A nanobody against a DUF1811 domain-containing protein

How can a binder cover exposed hydrophobic side chains without stranding the charged ones beside them? That is the problem posed by this site on a DUF1811 domain-containing protein from Bacillales, where helices and loops mix both kinds of surface. All structures here are computed, and every binding outcome is judged from those models rather than measured.

Target sequence: MRYSDMNEIELVKETERLRREAKRKVNEGKFHEVNVLEQKYYFAKSYLMNPEDIEPGTVYHVHGEAGIFKVNFVRGVMAWGYVNNQHPEVAFPIGRLYRPDWSDKGDCNE

Starting nanobody (VHH) sequence: QVQLVESGGGLVQAEGSLRLSCLVSGDPRYFNEMGWYRQAPGKQREFVARIYSSGSTDYADSVRGRFTISKDNSKKTLYLQMGSLQPEDTAVYYCRLTILDSYWGQGTQVTVSS

Here is the predicted structure of the unmutated complex.
Amino acid sequence: MRYSDMNEIELVKETERLRREAKRKVNEGKFHEVNVLEQKYYFAKSYLMNPEDIEPGTVYHVHGEAGIFKVNFVRGVMAWGYVNNQHPEVAFPIGRLYRPDWSDKGDCNE
Amino acid sequence: QVQLVESGGGLVQAEGSLRLSCLVSGDPRYFNEMGWYRQAPGKQREFVARIYSSGSTDYADSVRGRFTISKDNSKKTLYLQMGSLQPEDTAVYYCRLTILDSYWGQGTQVTVSS
Repeated sequence: MRYSDMNEIELVKETERLRREAKRKVNEGKFHEVNVLEQKYYFAKSYLMNPEDIEPGTVYHVHGEAGIFKVNFVRGVMAWGYVNNQHPEVAFPIGRLYRPDWSDKGDCNE
Repeated sequence: QVQLVESGGGLVQAEGSLRLSCLVSGDPRYFNEMGWYRQAPGKQREFVARIYSSGSTDYADSVRGRFTISKDNSKKTLYLQMGSLQPEDTAVYYCRLTILDSYWGQGTQVTVSS
């Protein structure tokens, strides 16, 4: 089933499954296998979000990427824009975007 | 399990220097981000510095130019070189790594006397 076809309950279960599998791989020391699970996790998380909450012209950080990402537009669950105002234009799932946070306990993650 | 063990904290005079270390149980080549956070008494934990797998770094404005984050993958160790220390830098410093979820160390106390 595609993530676009899942309801909120199914998507939450999928993100939890991906987290559990990733944690299991981490505990087994299989860190190289976690990258695929991370990609799936952020993609599934993107479908739990409202794309309209990502505002064009606004800067974000991207989990796992240096620099700042300035959103040009959002199409589906993908935000398009520029990292550090440099070409080429790139895209990230909106679930991978976040704003700077002073505290991890103050997170606004889903 | 992933474990993080901080060391190198202590008491230091203002304008002094200190290097924090964080030993991780795992191959750091696969961690997306590693970083340092700090919490002073009565305050929320705040970001200090992070280093990405690419080697790129980010710093909080309050420490930029004074602190340097680095890592040694062969030693499985993250470092924070702290210079020009001020009493305002007094806090418990926590090592963090991110591989999907965040994993935290227990913290090491840094106390800067005037």

Residues are numbered sequentially along each chain, without an antibody numbering scheme. Every swap is in the binder. Each mutant is built on and compared with the working design, the best found up to that point, beginning with the starting nanobody.

1. What comes of Y52->L + D101->Q, when Y52 in CDR2 lies against the target's G64, E65 and A66, hydrogen bonding to the E65 backbone, and D101 in CDR3 forms a salt bridge with target R19? Predicted affinity decreases. Leucine keeps the packing without the hydrogen bond, and glutamine reduces the salt bridge to a hydrogen bond. The binder shifts, its E33 and F47 reaching target Y98 and H61, respectively. Either weakened interaction could be responsible.

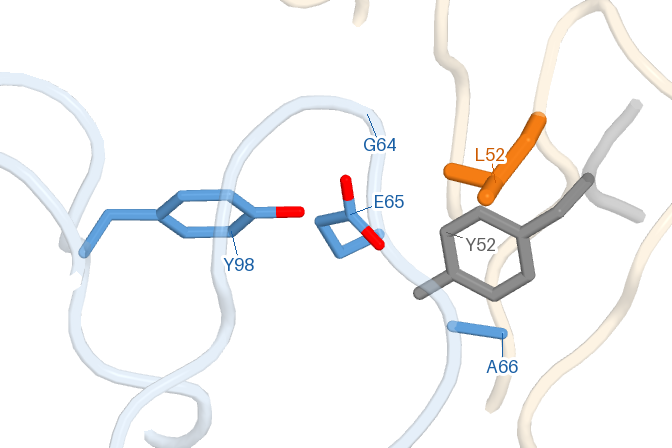
The Y52->L swap near target G64, E65, A66 and Y98, with the old side chain gray, the new one orange and target residues blue. The close-ups each come from a single predicted structure, whose polar contacts are dashed; a bond that most other predictions lack is treated as absent in the text.

2. CDR3 residue T98 has no lasting contact with the target, so what does T98->K do? It is predicted to stabilize the complex, and K98 enters the working design. Lysine only grazes target E38, Y42, H63 and E110, but the binder repositions. Its Q1 gains a backbone hydrogen bond with target N27, I99 meets target E38, and the L100 backbone switches its bond from target E38 to R19. Binder N32 and Y52 lose their hydrogen bonds. A positive charge near two glutamates may help, as may the new placement.

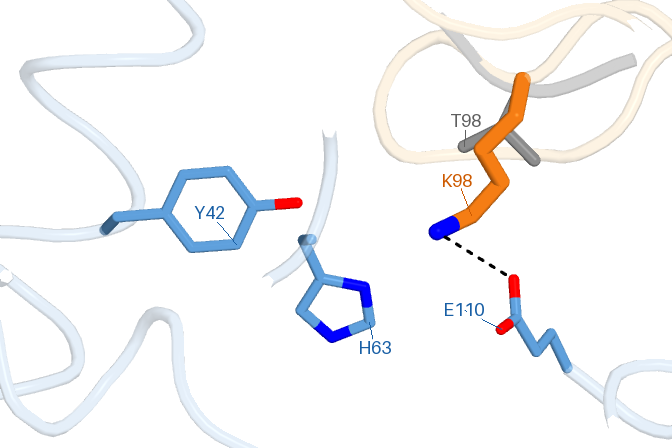
The T98->K swap with target Y42, H63 and E110.

3. In the working design, R50 of CDR2 makes a salt bridge with target D107. How does R50->I fare? Predicted affinity is about the same, and R50 stays. Isoleucine makes no regular contact, while binder D58 pairs with target K105 and binder E33 rests on target G64. These gains may offset the lost bridge.

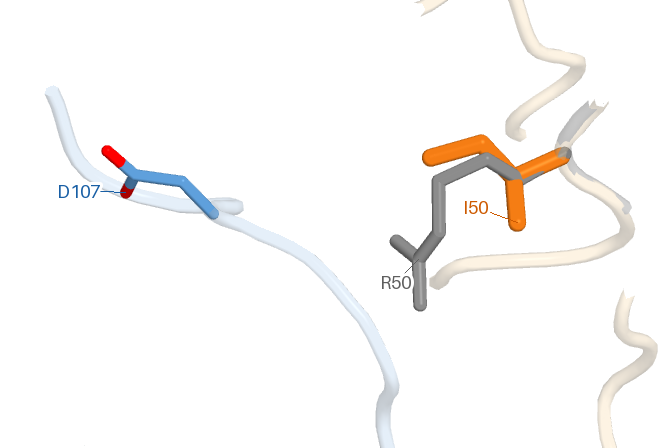
The R50->I swap with target D107.

4. What follows from E33->H, given that this CDR1 glutamate sits near the like charge of target D107? The predicted effect is negative. Histidine hardly reaches D107, and binder I99 loses contact with target E38. Removing a repulsion would ordinarily help, and the contacts offer no clear explanation.

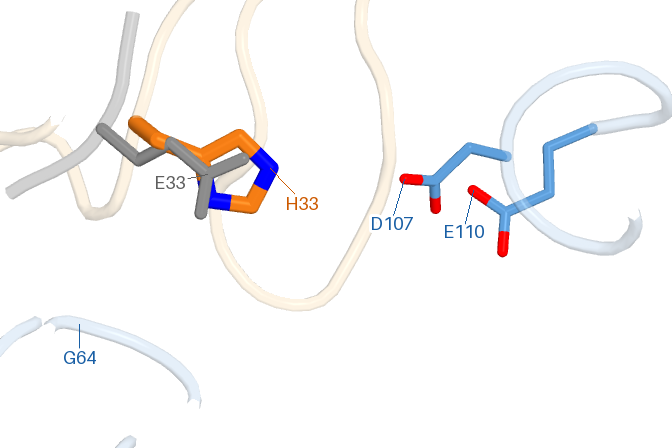
The E33->H swap with target G64, D107 and E110.

5. How does the complex respond to Y30->V + R96->Y, where Y30 in CDR1 covers target F31 and H32, and R96 in CDR3 brushes target D107? Predicted affinity is lower. Valine still meets both rings, but the new tyrosine finds no stable partner. The binder moves, its I99 leaving target V26 and E38, although its N32 and L100 regain hydrogen bonds to E38. Either the smaller side chain at 30 or the lost charge at 96 might account for this.

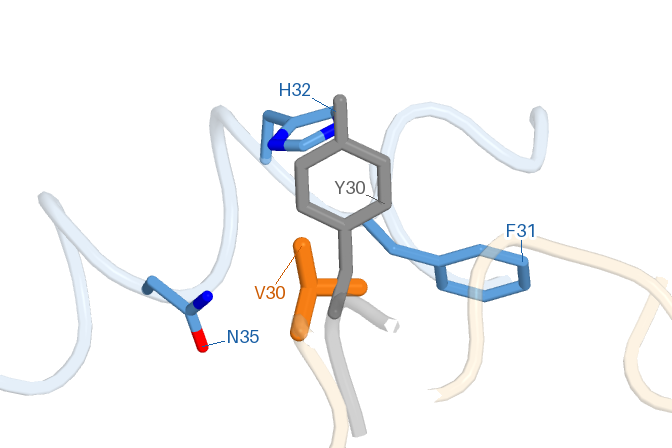
The Y30->V swap with target F31, H32 and N35.

6. In CDR3, D101 pairs with target R19 and Y103 rests on target V26. What happens with D101->I + Y103->D? The pair is predicted to destabilize the complex severely. No reliable binding arrangement emerges, so new contacts cannot be assigned. Placing a hydrocarbon beside arginine and a charge beside valine plausibly mismatches both sites, but the two effects cannot be separated.

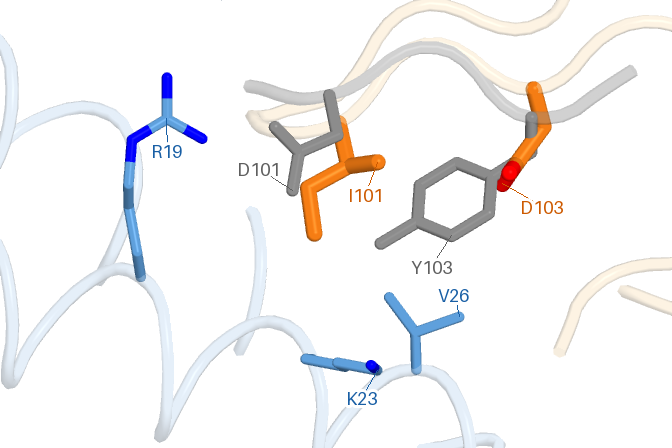
The D101->I + Y103->D swaps with target R19, K23 and V26.

7. What about G26->V + S56->N, where G26 in CDR1 just reaches target F31 and S56 in CDR2 just reaches target A66? Predicted affinity is essentially unchanged, and neither swap is kept. Both new side chains pack against those neighbors, and binder E33 bonds to the target G64 backbone. However, binder V2, Y30 and I99 lose contact with target F31, H32 and V26, respectively, so gains and losses may cancel.

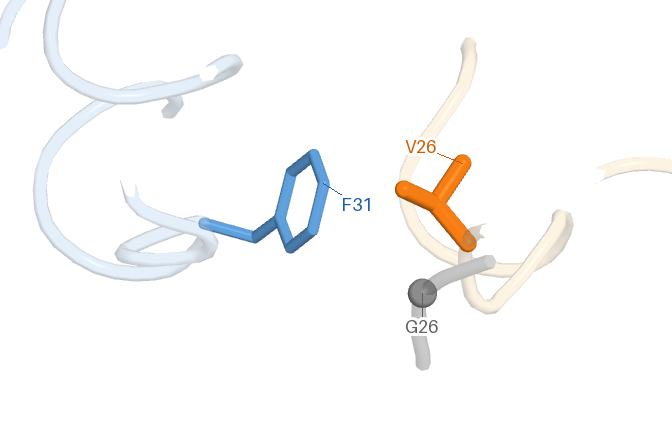
The G26->V swap with target F31.

8. Binder Y52 lies along the target loop of G64, E65 and A66. What does Y52->R bring? Predicted affinity decreases. Arginine instead contacts target H61 and Y98 and hydrogen bonds to the target P100 backbone, while binder N32 and S54 bond to target G64 and H61. These new bonds apparently do not replace the fit of tyrosine against the loop.

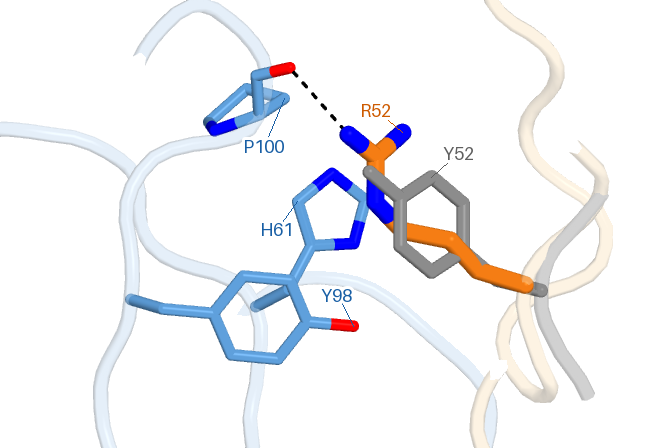
The Y52->R swap with target H61, Y98 and P100, the old binder overlaid on the new pose.

9. How does Y52->W compare, placing a larger aromatic group where tyrosine meets the same loop? The predicted effect is negative. Tryptophan still touches target G64, E65 and A66, so the contacts do not explain the loss. The loop may suit the particular size and shape of tyrosine.

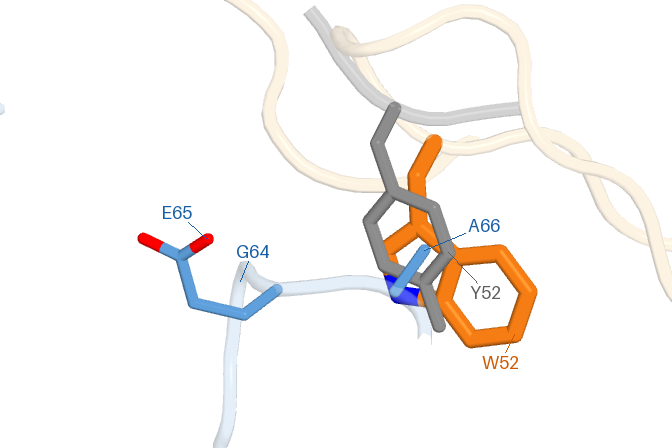
The Y52->W swap with target G64, E65 and A66.

10. CDR2 residue D58 only skims target G67. What does reversing its charge with D58->R do? The predicted effect is neutral, and D58 remains. Arginine makes only glancing contact with target H61, suggesting that neither side chain engages the target enough to matter.

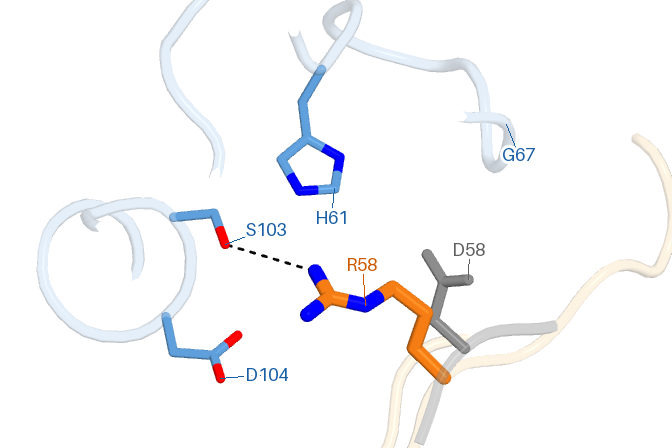
The D58->R swap with target H61, G67, S103 and D104.

11. What does Y52->L do on its own, replacing the ring that lies on target G64, E65 and A66? Predicted affinity is lower. Leucine keeps E65 and A66 but misses G64, while binder N32 gains a hydrogen bond to target E38. Since tryptophan reaches all of these loop residues and also falls short, the exact fit probably matters more than coverage alone.

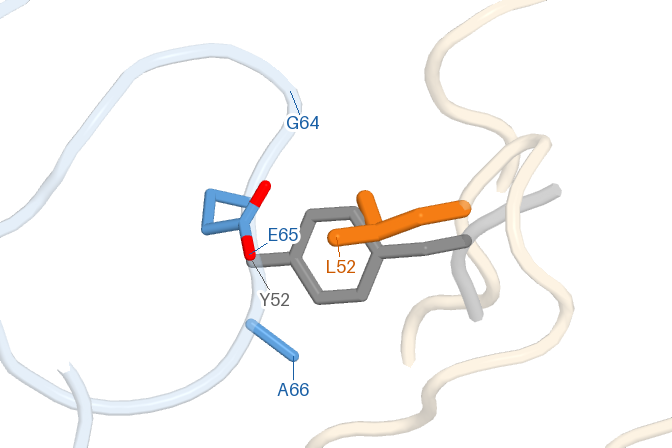
The Y52->L swap with target G64, E65 and A66.

12. And D101->T alone, at the aspartate that forms a salt bridge with target R19? Predicted affinity falls sharply. Threonine scarcely reaches target R19 and E110, though binder N32 gains a hydrogen bond to target E38. This single swap suggests that the charge pair is important, consistent with both earlier mutants that removed it.

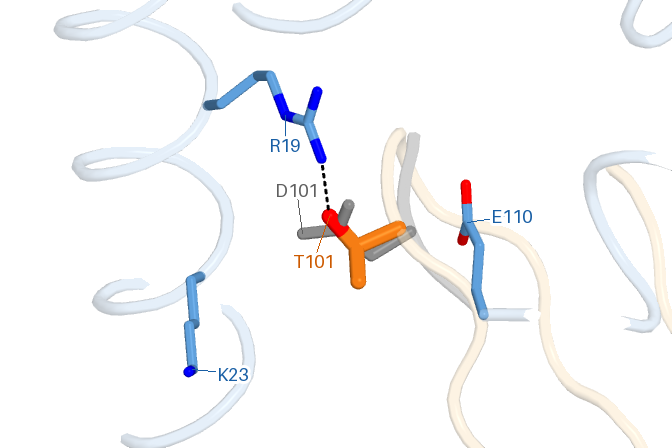
The D101->T swap with target R19, K23 and E110.

13. The binder's F31, in CDR1, packs against the target's own F31. What is the result of F31->I? Predicted affinity increases, and I31 joins K98 in the working design. Isoleucine keeps the contact, and binder L97 now reaches the same ring. Binder V2 gains a backbone hydrogen bond to target N27 and binder N32 meets target G64, while the L100 backbone loses its bond to target R19. A more compact hydrophobic side chain may let its neighbors settle closer.

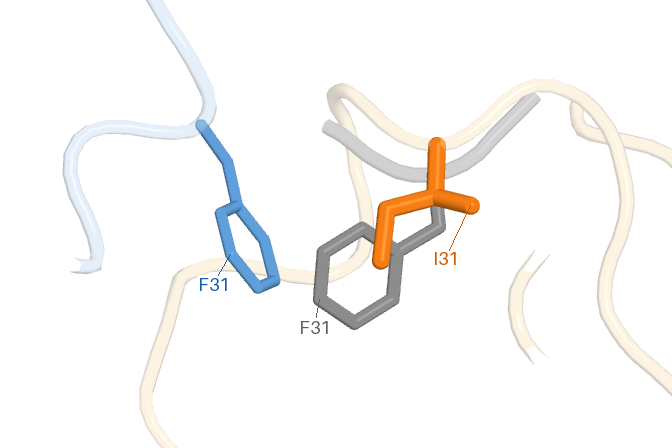
The binder's F31->I swap with target F31.

14. Binder G26 now lies at the fringe of target G29 and F31. How does G26->M turn out? It is predicted to destabilize the complex strongly. Methionine packs against target V26 and F31, but the binder shifts: its Q1 and V2 lose their backbone bonds to target N27, and V2 leaves target V26. Binder N32 gains a bond to target E38. The long side chain probably displaces the binder's N-terminus.

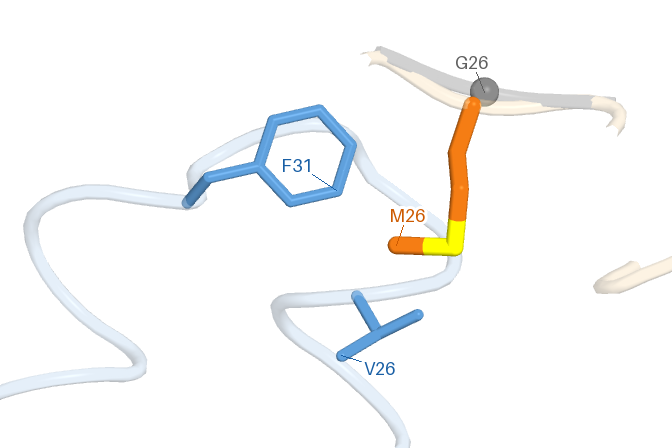
The G26->M swap with target V26 and F31, the old binder overlaid on the new pose.

15. What happens when Y30->F removes the hydroxyl from the ring covering target F31 and H32? Predicted affinity holds about level, and Y30 is retained. Phenylalanine makes the same contacts, so the hydroxyl seems to contribute little.

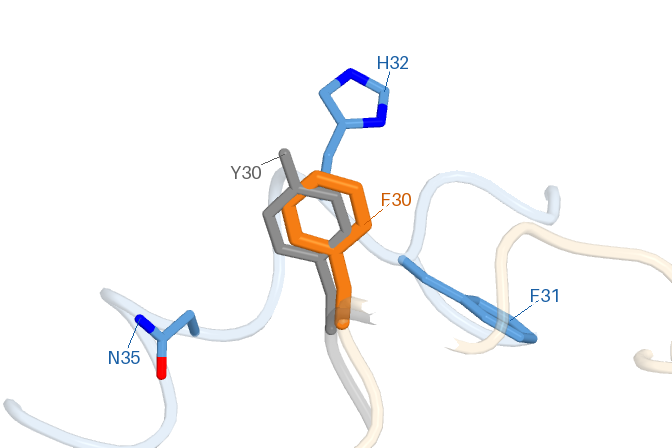
The Y30->F swap with target F31, H32 and N35.

16. How does G26->Q + D27->E fare in CDR1, where both old residues graze target F31 and G26 also grazes target G29? The predicted effect is negative. Glutamine packs on both target residues, while glutamate stays peripheral. The binder moves, bringing its I99 onto target F31, but its V2 loses target N27 and F31, and its N32 leaves target G64. Crowding at 26 would echo the methionine result, though E27 may also contribute.

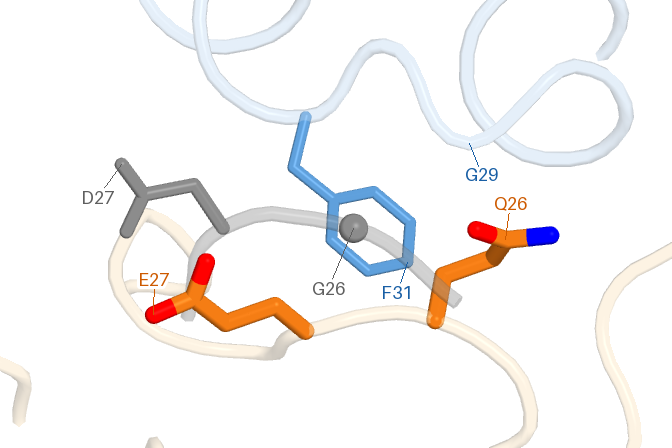
The G26->Q + D27->E swaps with target G29 and F31.

17. Binder D58 now has no persistent contact, while I99 in CDR3 lies against target V26, V34 and E38. What does D58->E + I99->A do? Predicted affinity is higher, and both swaps are kept. Glutamate reaches target A66 and hydrogen bonds to the target G67 backbone, while alanine only brushes the former partners of isoleucine. Binder N32 trades target G64 for a hydrogen bond to N35, and the L100 backbone bonds to target E38 again. Extra reach at 58, reduced bulk at 99, or both could explain the gain.

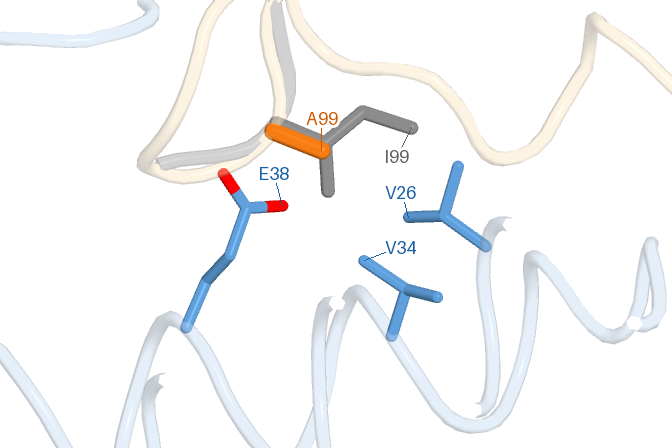
The I99->A swap with target V26, V34 and E38.

The best design overall carries F31->I + D58->E + T98->K + I99->A. Its predicted affinity is far higher than that of the starting nanobody, and its interface is modelled with confidence.

Final sequence: QVQLVESGGGLVQAEGSLRLSCLVSGDPRYINEMGWYRQAPGKQREFVARIYSSGSTEYADSVRGRFTISKDNSKKTLYLQMGSLQPEDTAVYYCRLKALDSYWGQGTQVTVSS

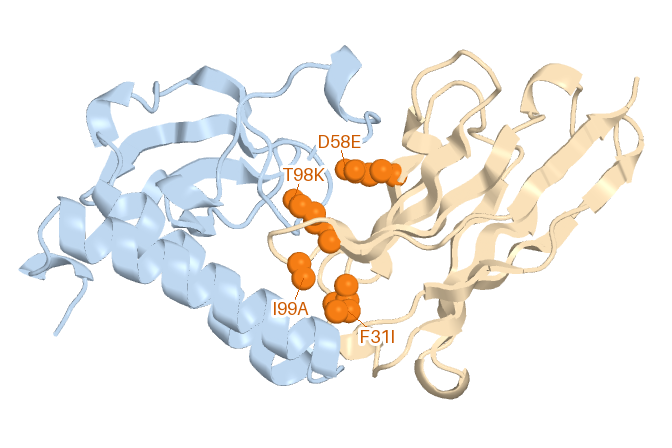
The whole final complex, with the target pale blue, the binder pale orange and the side chains that differ from the start as orange spheres.

What does this target want from a binder? The predictions favor a hydrophobic cluster around target F31, supplied by binder V2, V24, Y30, I31 and L97, with isoleucine preferred to phenylalanine at 31 and either tyrosine or phenylalanine at 30. They favor aspartate at binder 101 opposite target R19, and tyrosine at 52 along the target loop from G64 to A66. Lysine at 98, near the target's glutamates, is also favored, while glutamate at 58 and alanine at 99 are supported only as a pair.

In the final model, binder L100 lies against target R19, E38, Y41 and Y42, binder Y103 covers target K23 and V26, and framework residues Y37, R45 and F47 meet the target loop from G106 to C108. None of these is tested alone.

The predictions argue against removing the charge at binder 101, putting leucine, arginine or tryptophan at 52, or putting histidine at 33. They also disfavor long side chains at 26, where valine is tolerated in an earlier double mutant but methionine appears to cost the backbone bonds of binder Q1 and V2 to target N27.